# Fitting a nanobody to a DUF2922 domain-containing protein

The site on this DUF2922 domain-containing protein poses a mixed chemical problem. Its strands and loops present methionines and aliphatic side chains alongside charged groups and exposed backbone. A binder must cover the nonpolar surface while supplying partners for any polar groups it takes out of water.

Target sequence: MASEKFIVLQFKKNRGQIVPGEMRQASNAVSAEKIAAAMAPRVIGVAAYSVMVDEETGDMASPRLISQHGETTDIAA

Starting nanobody (VHH): QLQLVESGGGLVQAGGSMRLSCAASRNVLLSRLGWHRQAPGKQRELVAKIILDSPSYADSVKGRFTISRDNTKNTVYLQMNSLKVEDTAVYYCAANVGFKGERYWGQGTQVTVSS

Modelled complex:
């Protein structure tokens, strides 16, 4: 059975490129949006996502952008 | 398509520490990442895994090993403390991609714990 999980992902500049940094989970979409918005003034970029996680295997798929701030990249690639 | 390369293995005395690294050739943010090991004459076993920011461990290594990741470098780590002779094995990095996606393995790195 798959369940929806919510994450907040920071982005950093590394050698002139925007790359993913720290990740943390949030309890729901609203919380993820609030956390991302609160972090935005302190980071180069931040985005909130949902992702489907298979509860038995831990496999992940179907990332969906909830909100983004600043400079970010597409993590679905 | 995805390549995983382990490093950091070698010889260490019992009670010692060692850190393994696994470099991925591309982004593994949304992959189930794990470390497995295989001792001579034994089956490969899961040692640690990390799903998003949530780690979990085999009972035999809890409290001694820590899995972590550095997303900036597409790298996953296994910090091994209080090593025992029984921890001697080839250690493999693994990544699962997608729900029915492929499982990718590194070539492995030997860890030898001497008494």
């Amino acid at each position: 059975m798959a369940s929806e999980k919510f994450i907040v992902l920071q982005f950093k500049k590394n050698r002139g490129q925007i790359v993913p940094g720290e990740m943390r989970q949030a309890s729901n979409a609203v919380s993820a949006e609030k956390i991302a918005a609160a972090m935005a003034p302190r980071v180069i970029g931040v985005a909130a996502y949902s992702v489907m996680v298979d509860e038995e295997t831990g496999d992940m798929a179907s990332p969906r952008l909830i909100s983004q701030h600043g400079e970010t990249t597409d993590i679905a690639a | 398509q995805l390549q995983l390369v382990e490093s950091g293995g070698g010889l260490v005395q019992a009670g010692g520490s060692m850190r393994l690294s696994c470099a991925a050739s591309r982004n593994v943010l949304l992959s189930r990442l794990g470390w497995h090991r295989q001792a001579p004459g034994k089956q490969r076993e899961l040692v640690a895994k990390i799903i998003l920011d949530s780690p979990s461990y085999a009972d035999s290594v809890k409290g001694r090993f820590t899995i972590s990741r550095d997303n900036t470098k597409n790298t996953v780590y296994l910090q091994m403390n209080s090593l025992k002779v029984e921890d001697t094995a080839v250690y493999y990095c693994a990544a699962n991609v997608g729900f029915k996606g492929e499982r990718y393995w590194g070539q492995g790195t030997q860890v030898t714990v001497s008494s």

All structures and changes in binding described here are computed, and none has been measured. Residues are numbered sequentially along each chain, not by an antibody scheme, and mutations are always in the binder.

In the starting model, all three binding loops, or CDRs, meet the target. In CDR1, L29 and L30 share target I75. In CDR2, L52 lies among target K5, I7, M23, Q25, V51 and M60, while F99 in CDR3 covers a patch that includes target D59, M60 and A61. Each variant is built on the running best and compared with it.

## S31Y and N96F

The pair S31Y and N96F comes out behind the starting design in the prediction. In CDR1, Y31 only grazes target M60, as serine does. In CDR3, phenylalanine cannot replace the hydrogen bond from N96 to target D59 and finds no steady contact. Binder L29 and L52 also lose some packing, and either mutation could be responsible.

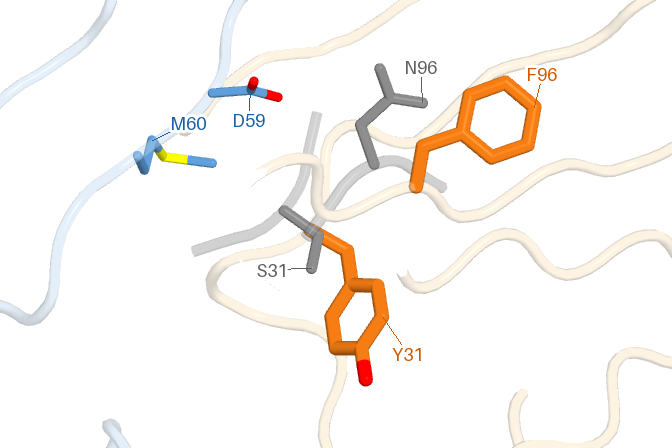
S31Y and N96F, with old side chains in gray, new ones in orange, and target D59 and M60 in blue. Each close-up shows one of several predicted models, with close polar atoms joined by dashes; only those that persist from model to model count as bonds in the text.

## D53T

D53T, in CDR2, gives a predicted gain. Aspartate engages only target Q25, whereas threonine still hydrogen-bonds to Q25 and also packs against target M23 and R24. Its methyl group and lack of charge plausibly suit the nonpolar parts of those side chains. D53T is carried forward.

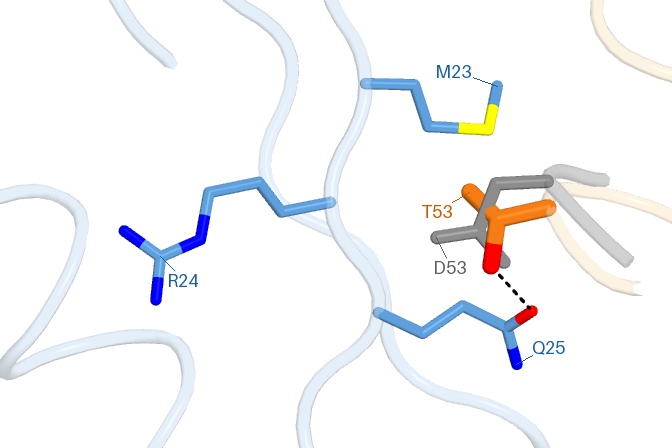
D53T beside target M23, R24 and Q25.

## F99R

F99R leaves computed binding about level. The CDR3 phenylalanine contacts target A2, M52, V53, D59, M60 and A61, while arginine retains only A61. The contacts do not explain why so much packing can go at no apparent cost. The running best keeps F99.

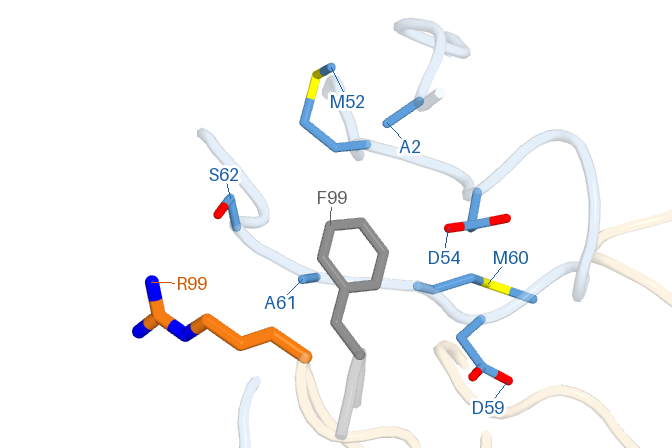
F99R with target residues including A2, M52, D59, M60 and A61.

## S54D and F99Y

With S54D and F99Y together, computed binding goes up. In CDR2, the new aspartate preserves serine's hydrogen bond to target Q25. Y99 touches target D59, M60 and A61 more lightly than phenylalanine does. The backbone of binder K100 gains a hydrogen bond to target D59, while binder N96 loses its own and T53 loses a backbone bond to target Q25. These mixed changes give no clear cause, and neither mutation can be credited alone. Both join the running best.

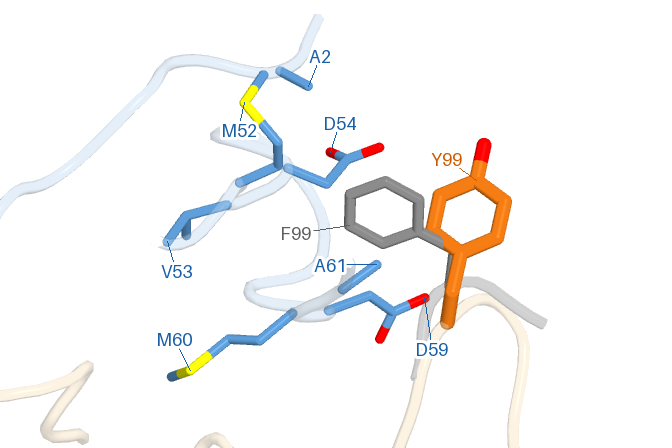
F99Y with target residues including A2, D59, M60 and A61.

## N96R

N96R makes no appreciable difference in the prediction and is not kept. Asparagine now only brushes target T57 and D59, whereas arginine lies against D59 and forms a salt bridge. The cost of desolvating the charges and ordering a long side chain may offset their attraction.

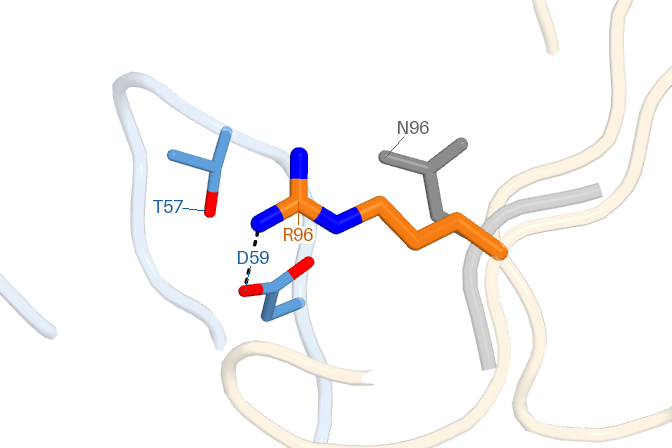
N96R near target T57 and D59.

## R32Y and G98A

Combining R32Y and G98A is computed to be roughly neutral. In CDR1, tyrosine rests on target G58 as arginine does, and in CDR3, A98 makes only marginal contact, much like glycine. Binder N96 recovers its hydrogen bond to target D59, but L30 loses packing against target M60. Neither mutation is retained.

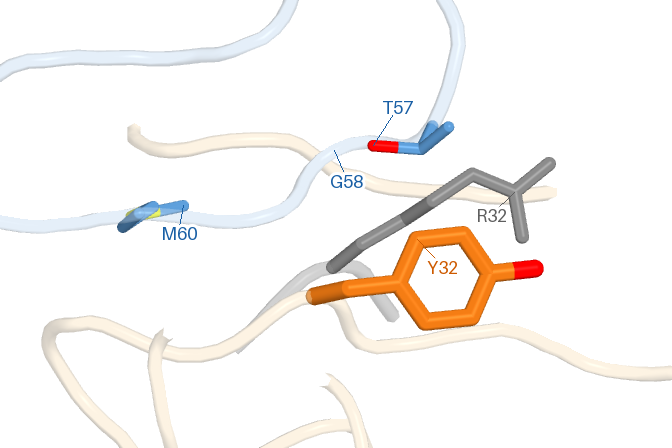
R32Y with target T57, G58 and M60.

## N27F

N27F, in CDR1, brings a predicted loss. Asparagine skims target I75, while phenylalanine settles against target V19 and P20. In the binder framework, N71 gains packing on target G21, but T72 loses its hydrogen bond to the backbone of target P20. The added nonpolar contact may not repay that lost bond.

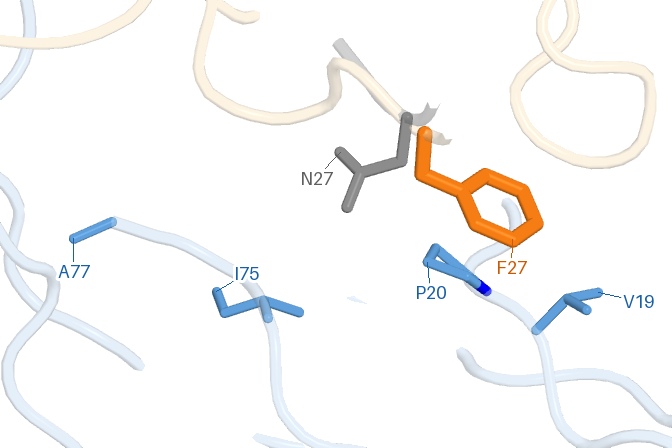
N27F with target V19, P20, I75 and A77.

## R32A

R32A comes out ahead in the prediction. Alanine keeps the contact with target G58, and hydrogen bonds appear nearby: binder K49 reaches the backbone of target E56, and binder N96 bonds to target D59 and the backbone of T57. Binder I51 loses contact with target M60. Removing bulk plausibly lets this stretch of the target settle against its polar partners. R32A joins D53T, S54D and F99Y in the running best.

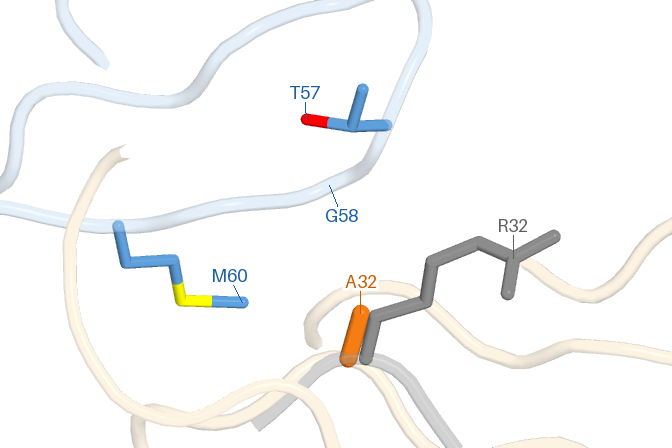
R32A beside target T57, G58 and M60.

## S31A and I51L

Computed binding goes down with S31A and I51L. Residue 31 still only grazes target M60, while the CDR2 leucine adds M60 to isoleucine's contact with target G58. However, binder K49 loses its bond to target E56, and Y99 leaves target A2. Those losses may outweigh the new packing, though the two mutations cannot be separated.

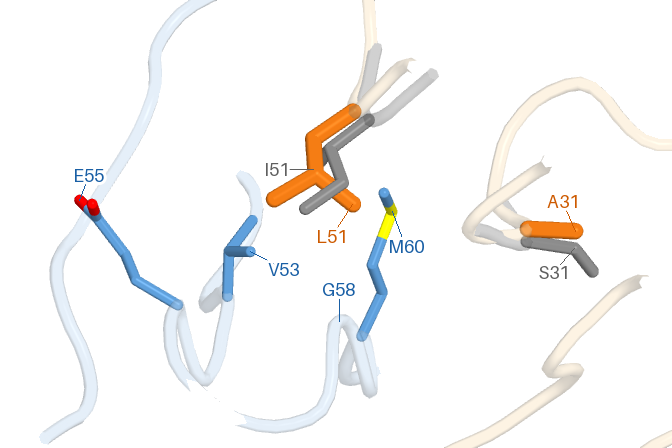
I51L and S31A with target V53, E55, G58 and M60.

## L52R

L52R causes a large predicted loss. In the running best, leucine sits among target I7, M23 and M60, with K5 and Q25 also in contact. With arginine, the binder cannot be placed reliably, so no new contacts can be assigned. A long, charged side chain is probably ill suited to this largely nonpolar patch.

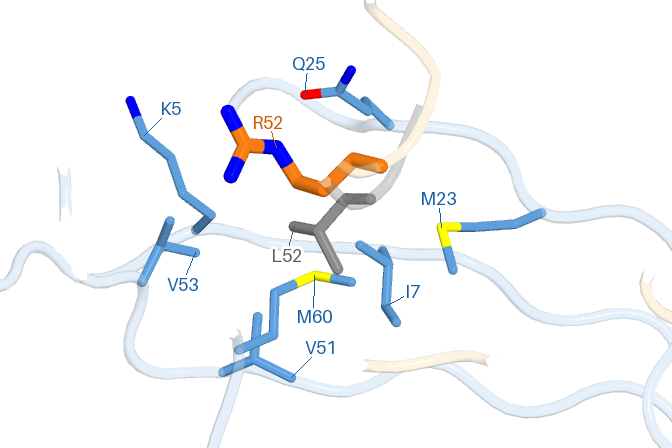
L52R with target residues including K5, I7, M23, Q25 and M60.

## A32P and T53D

The variant carrying A32P and T53D scores below the running best in the prediction. Proline adds target D59 to the G58 contact, but binder K49 shifts its hydrogen bond from the backbone of target E56 to that of T57, which binder N96 releases. Restoring aspartate at binder position 53 keeps a bond to target Q25 but gives up packing on M23, R24 and Q25. This agrees with the earlier D53T result, although proline may also contribute.

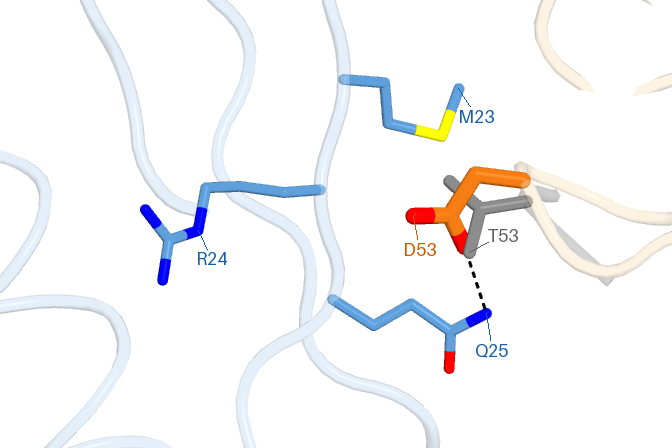
T53D beside target M23, R24 and Q25.

## L30Y and L52V

Together, L30Y and L52V are computed to be strongly unfavorable. Y30 keeps leucine's contacts with target M60, P63 and I75. The shorter V52 retains target M23 and Q25 but no longer reaches K5, I7 or M60, and binder T72 and Y99 lose contacts too. An underfilled patch at position 52 is a reasonable explanation, but valine is not tested alone.

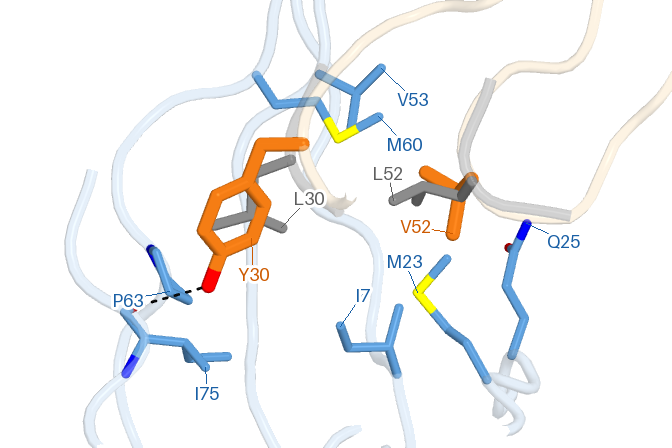
L52V and L30Y with target residues including I7, M23, M60, P63 and I75.

## S31G

With S31G, computed binding goes down sharply. Serine and glycine both make only glancing contact with target M60, so the contacts do not explain the result. One possibility is that serine helps hold CDR1 in shape, a role the more flexible glycine would fill poorly.

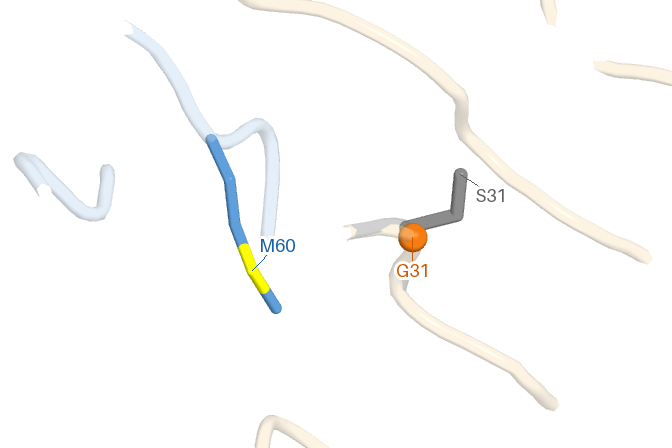
S31G near target M60.

## K100R

K100R, in CDR3, finishes about even with the running best in the prediction and is not kept. Both residues hydrogen-bond to target D59 through their backbone, which may be why exchanging the basic side chains matters little. Binder Y99 loses contact with target A2 without evident cost.

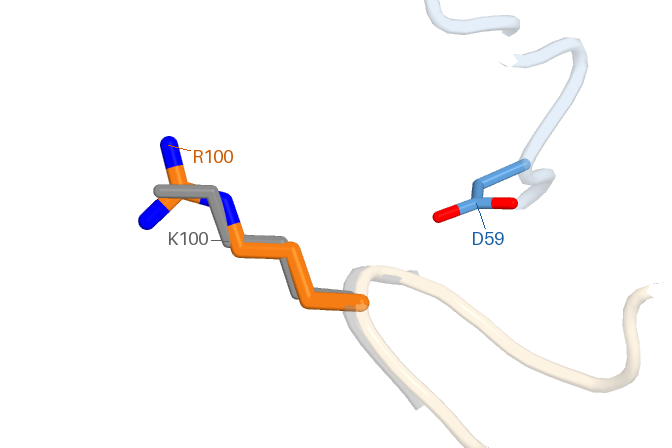
K100R near target D59.

## A32L

A32L is computed to be unfavorable. Leucine still meets target G58, and binder I51 regains target M60, but K49 loses its bond to target E56 and Y99 leaves target A2. That hydrogen bond is also absent with arginine at position 32, which suggests that bulk here interferes even without a charge.

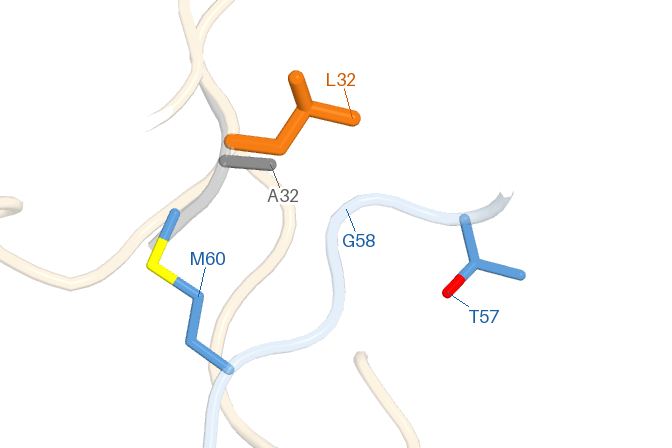
A32L with target T57, G58 and M60.

## L52E

L52E comes out far behind in the prediction. Leucine's fit against target I7, M23 and M60 gives way to a complex with no dependable arrangement. Since both charges fare badly here, the likely cost is replacing a fitted hydrocarbon with a group that needs water.

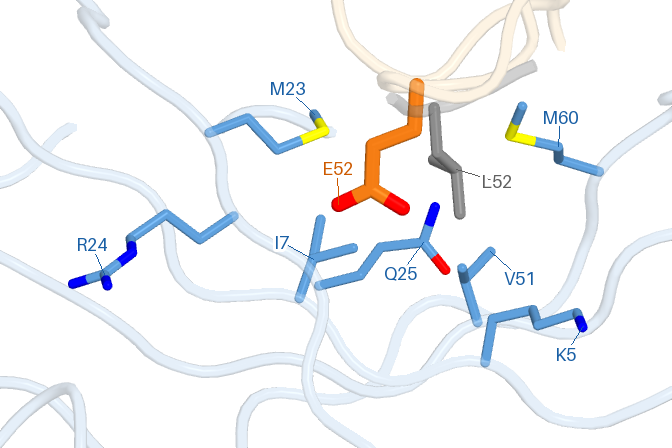
L52E laid onto the earlier design's pose, with target residues including K5, I7, M23 and M60.

## L52N and G98K

Pairing L52N with G98K yields a large predicted loss. The model is too uncertain to show what replaces leucine's packing or glycine's light touch on target D59 and M60. Asparagine is close to leucine in size but polar, so the result fits a need for nonpolar character at binder position 52, though K98 may share the blame.

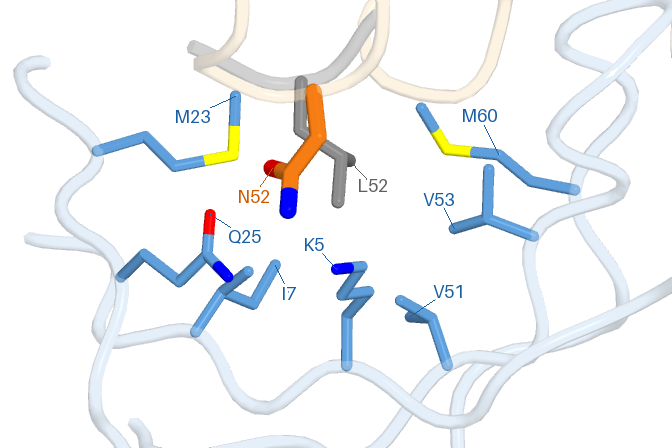
L52N with target residues including I7, M23, Q25 and M60.

## S31F

S31F scores far below the running best in the prediction. The ring adds nothing to serine's faint contact with target M60. Meanwhile binder L29 loses target P20, L30 loses target I75, and T72 loses its bond to the backbone of target P20. The bulk seems to displace neighboring residues, consistent with position 31 supporting the shape of CDR1.

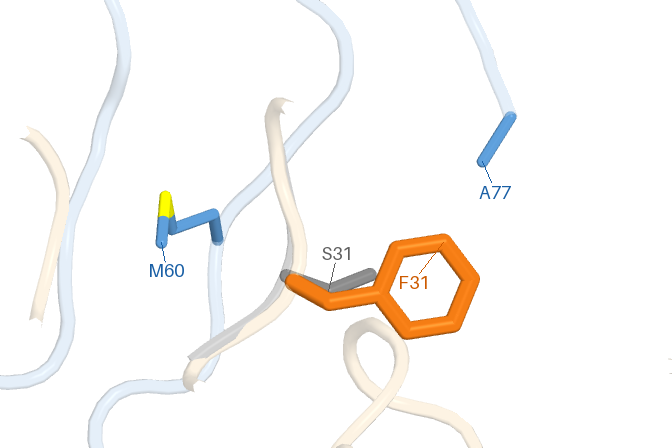
S31F with target M60 and A77.

## L30F and I51F

L30F with I51F produces a predicted loss. F30 keeps leucine's partners and adds target I7, Y49 and V51, while F51 adds target V53 to the G58 contact. Yet binder T53 loses packing on target R24, and N96 loses its bond to the backbone of target T57. The larger rings may gain their contacts at the expense of the surrounding fit.

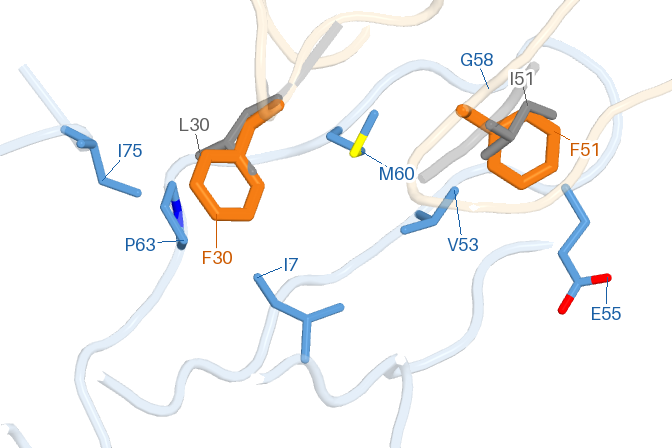
L30F and I51F with target residues including I7, V53, G58, M60, P63 and I75.

## The design with R32A, D53T, S54D and F99Y

The overall best design carries R32A, D53T, S54D and F99Y. It comes out far ahead of the start in predicted binding, and its interface is modelled with confidence.

Final sequence: QLQLVESGGGLVQAGGSMRLSCAASRNVLLSALGWHRQAPGKQRELVAKIILTDPSYADSVKGRFTISRDNTKNTVYLQMNSLKVEDTAVYYCAANVGYKGERYWGQGTQVTVSS

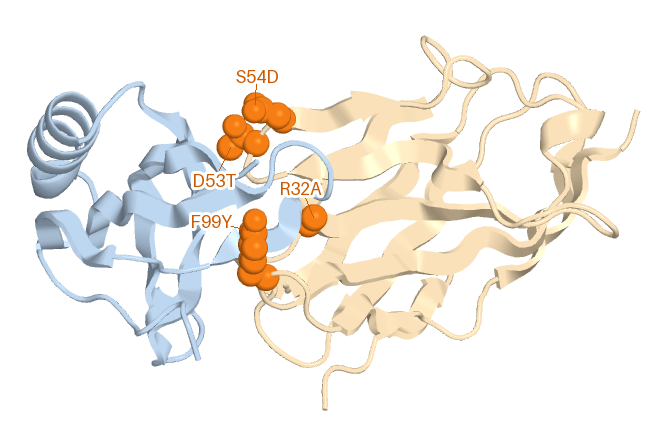
The final complex, with the target in pale blue, the binder in pale orange, and side chains that differ from the start as orange spheres.

## What this target wants from a binder

The predictions favor leucine at binder position 52, against target I7, M23 and M60. Every variant that replaces it falls far behind. Binder L29 and L30 extend the nonpolar contact over target L9, P20, P63 and I75. At binder position 53, threonine is favored over aspartate, combining packing with a hydrogen bond to target Q25.

Along target E56 to D59, the predictions favor a small residue with polar neighbors: alanine at binder position 32, with hydrogen bonds from K49, N96 and the backbone of K100. Serine is preferred at binder position 31 despite its minimal contact. Binder D54 and Y99 are supported only as a pair. In the final model the aspartate bonds to target Q25 and the tyrosine packs broadly around target M60, although the neutral F99R result suggests that a ring is not essential there.

The changes to avoid, by these predictions, are charge at binder position 52, and probably polar or shorter residues there too, along with bulk at 32 and glycine or an aromatic ring at 31. Variants with new rings at 27, 30, 51 or 96 also fall behind, though most carry a second mutation. Extra contact does not by itself improve computed binding, particularly when it costs hydrogen bonds to the target's backbone.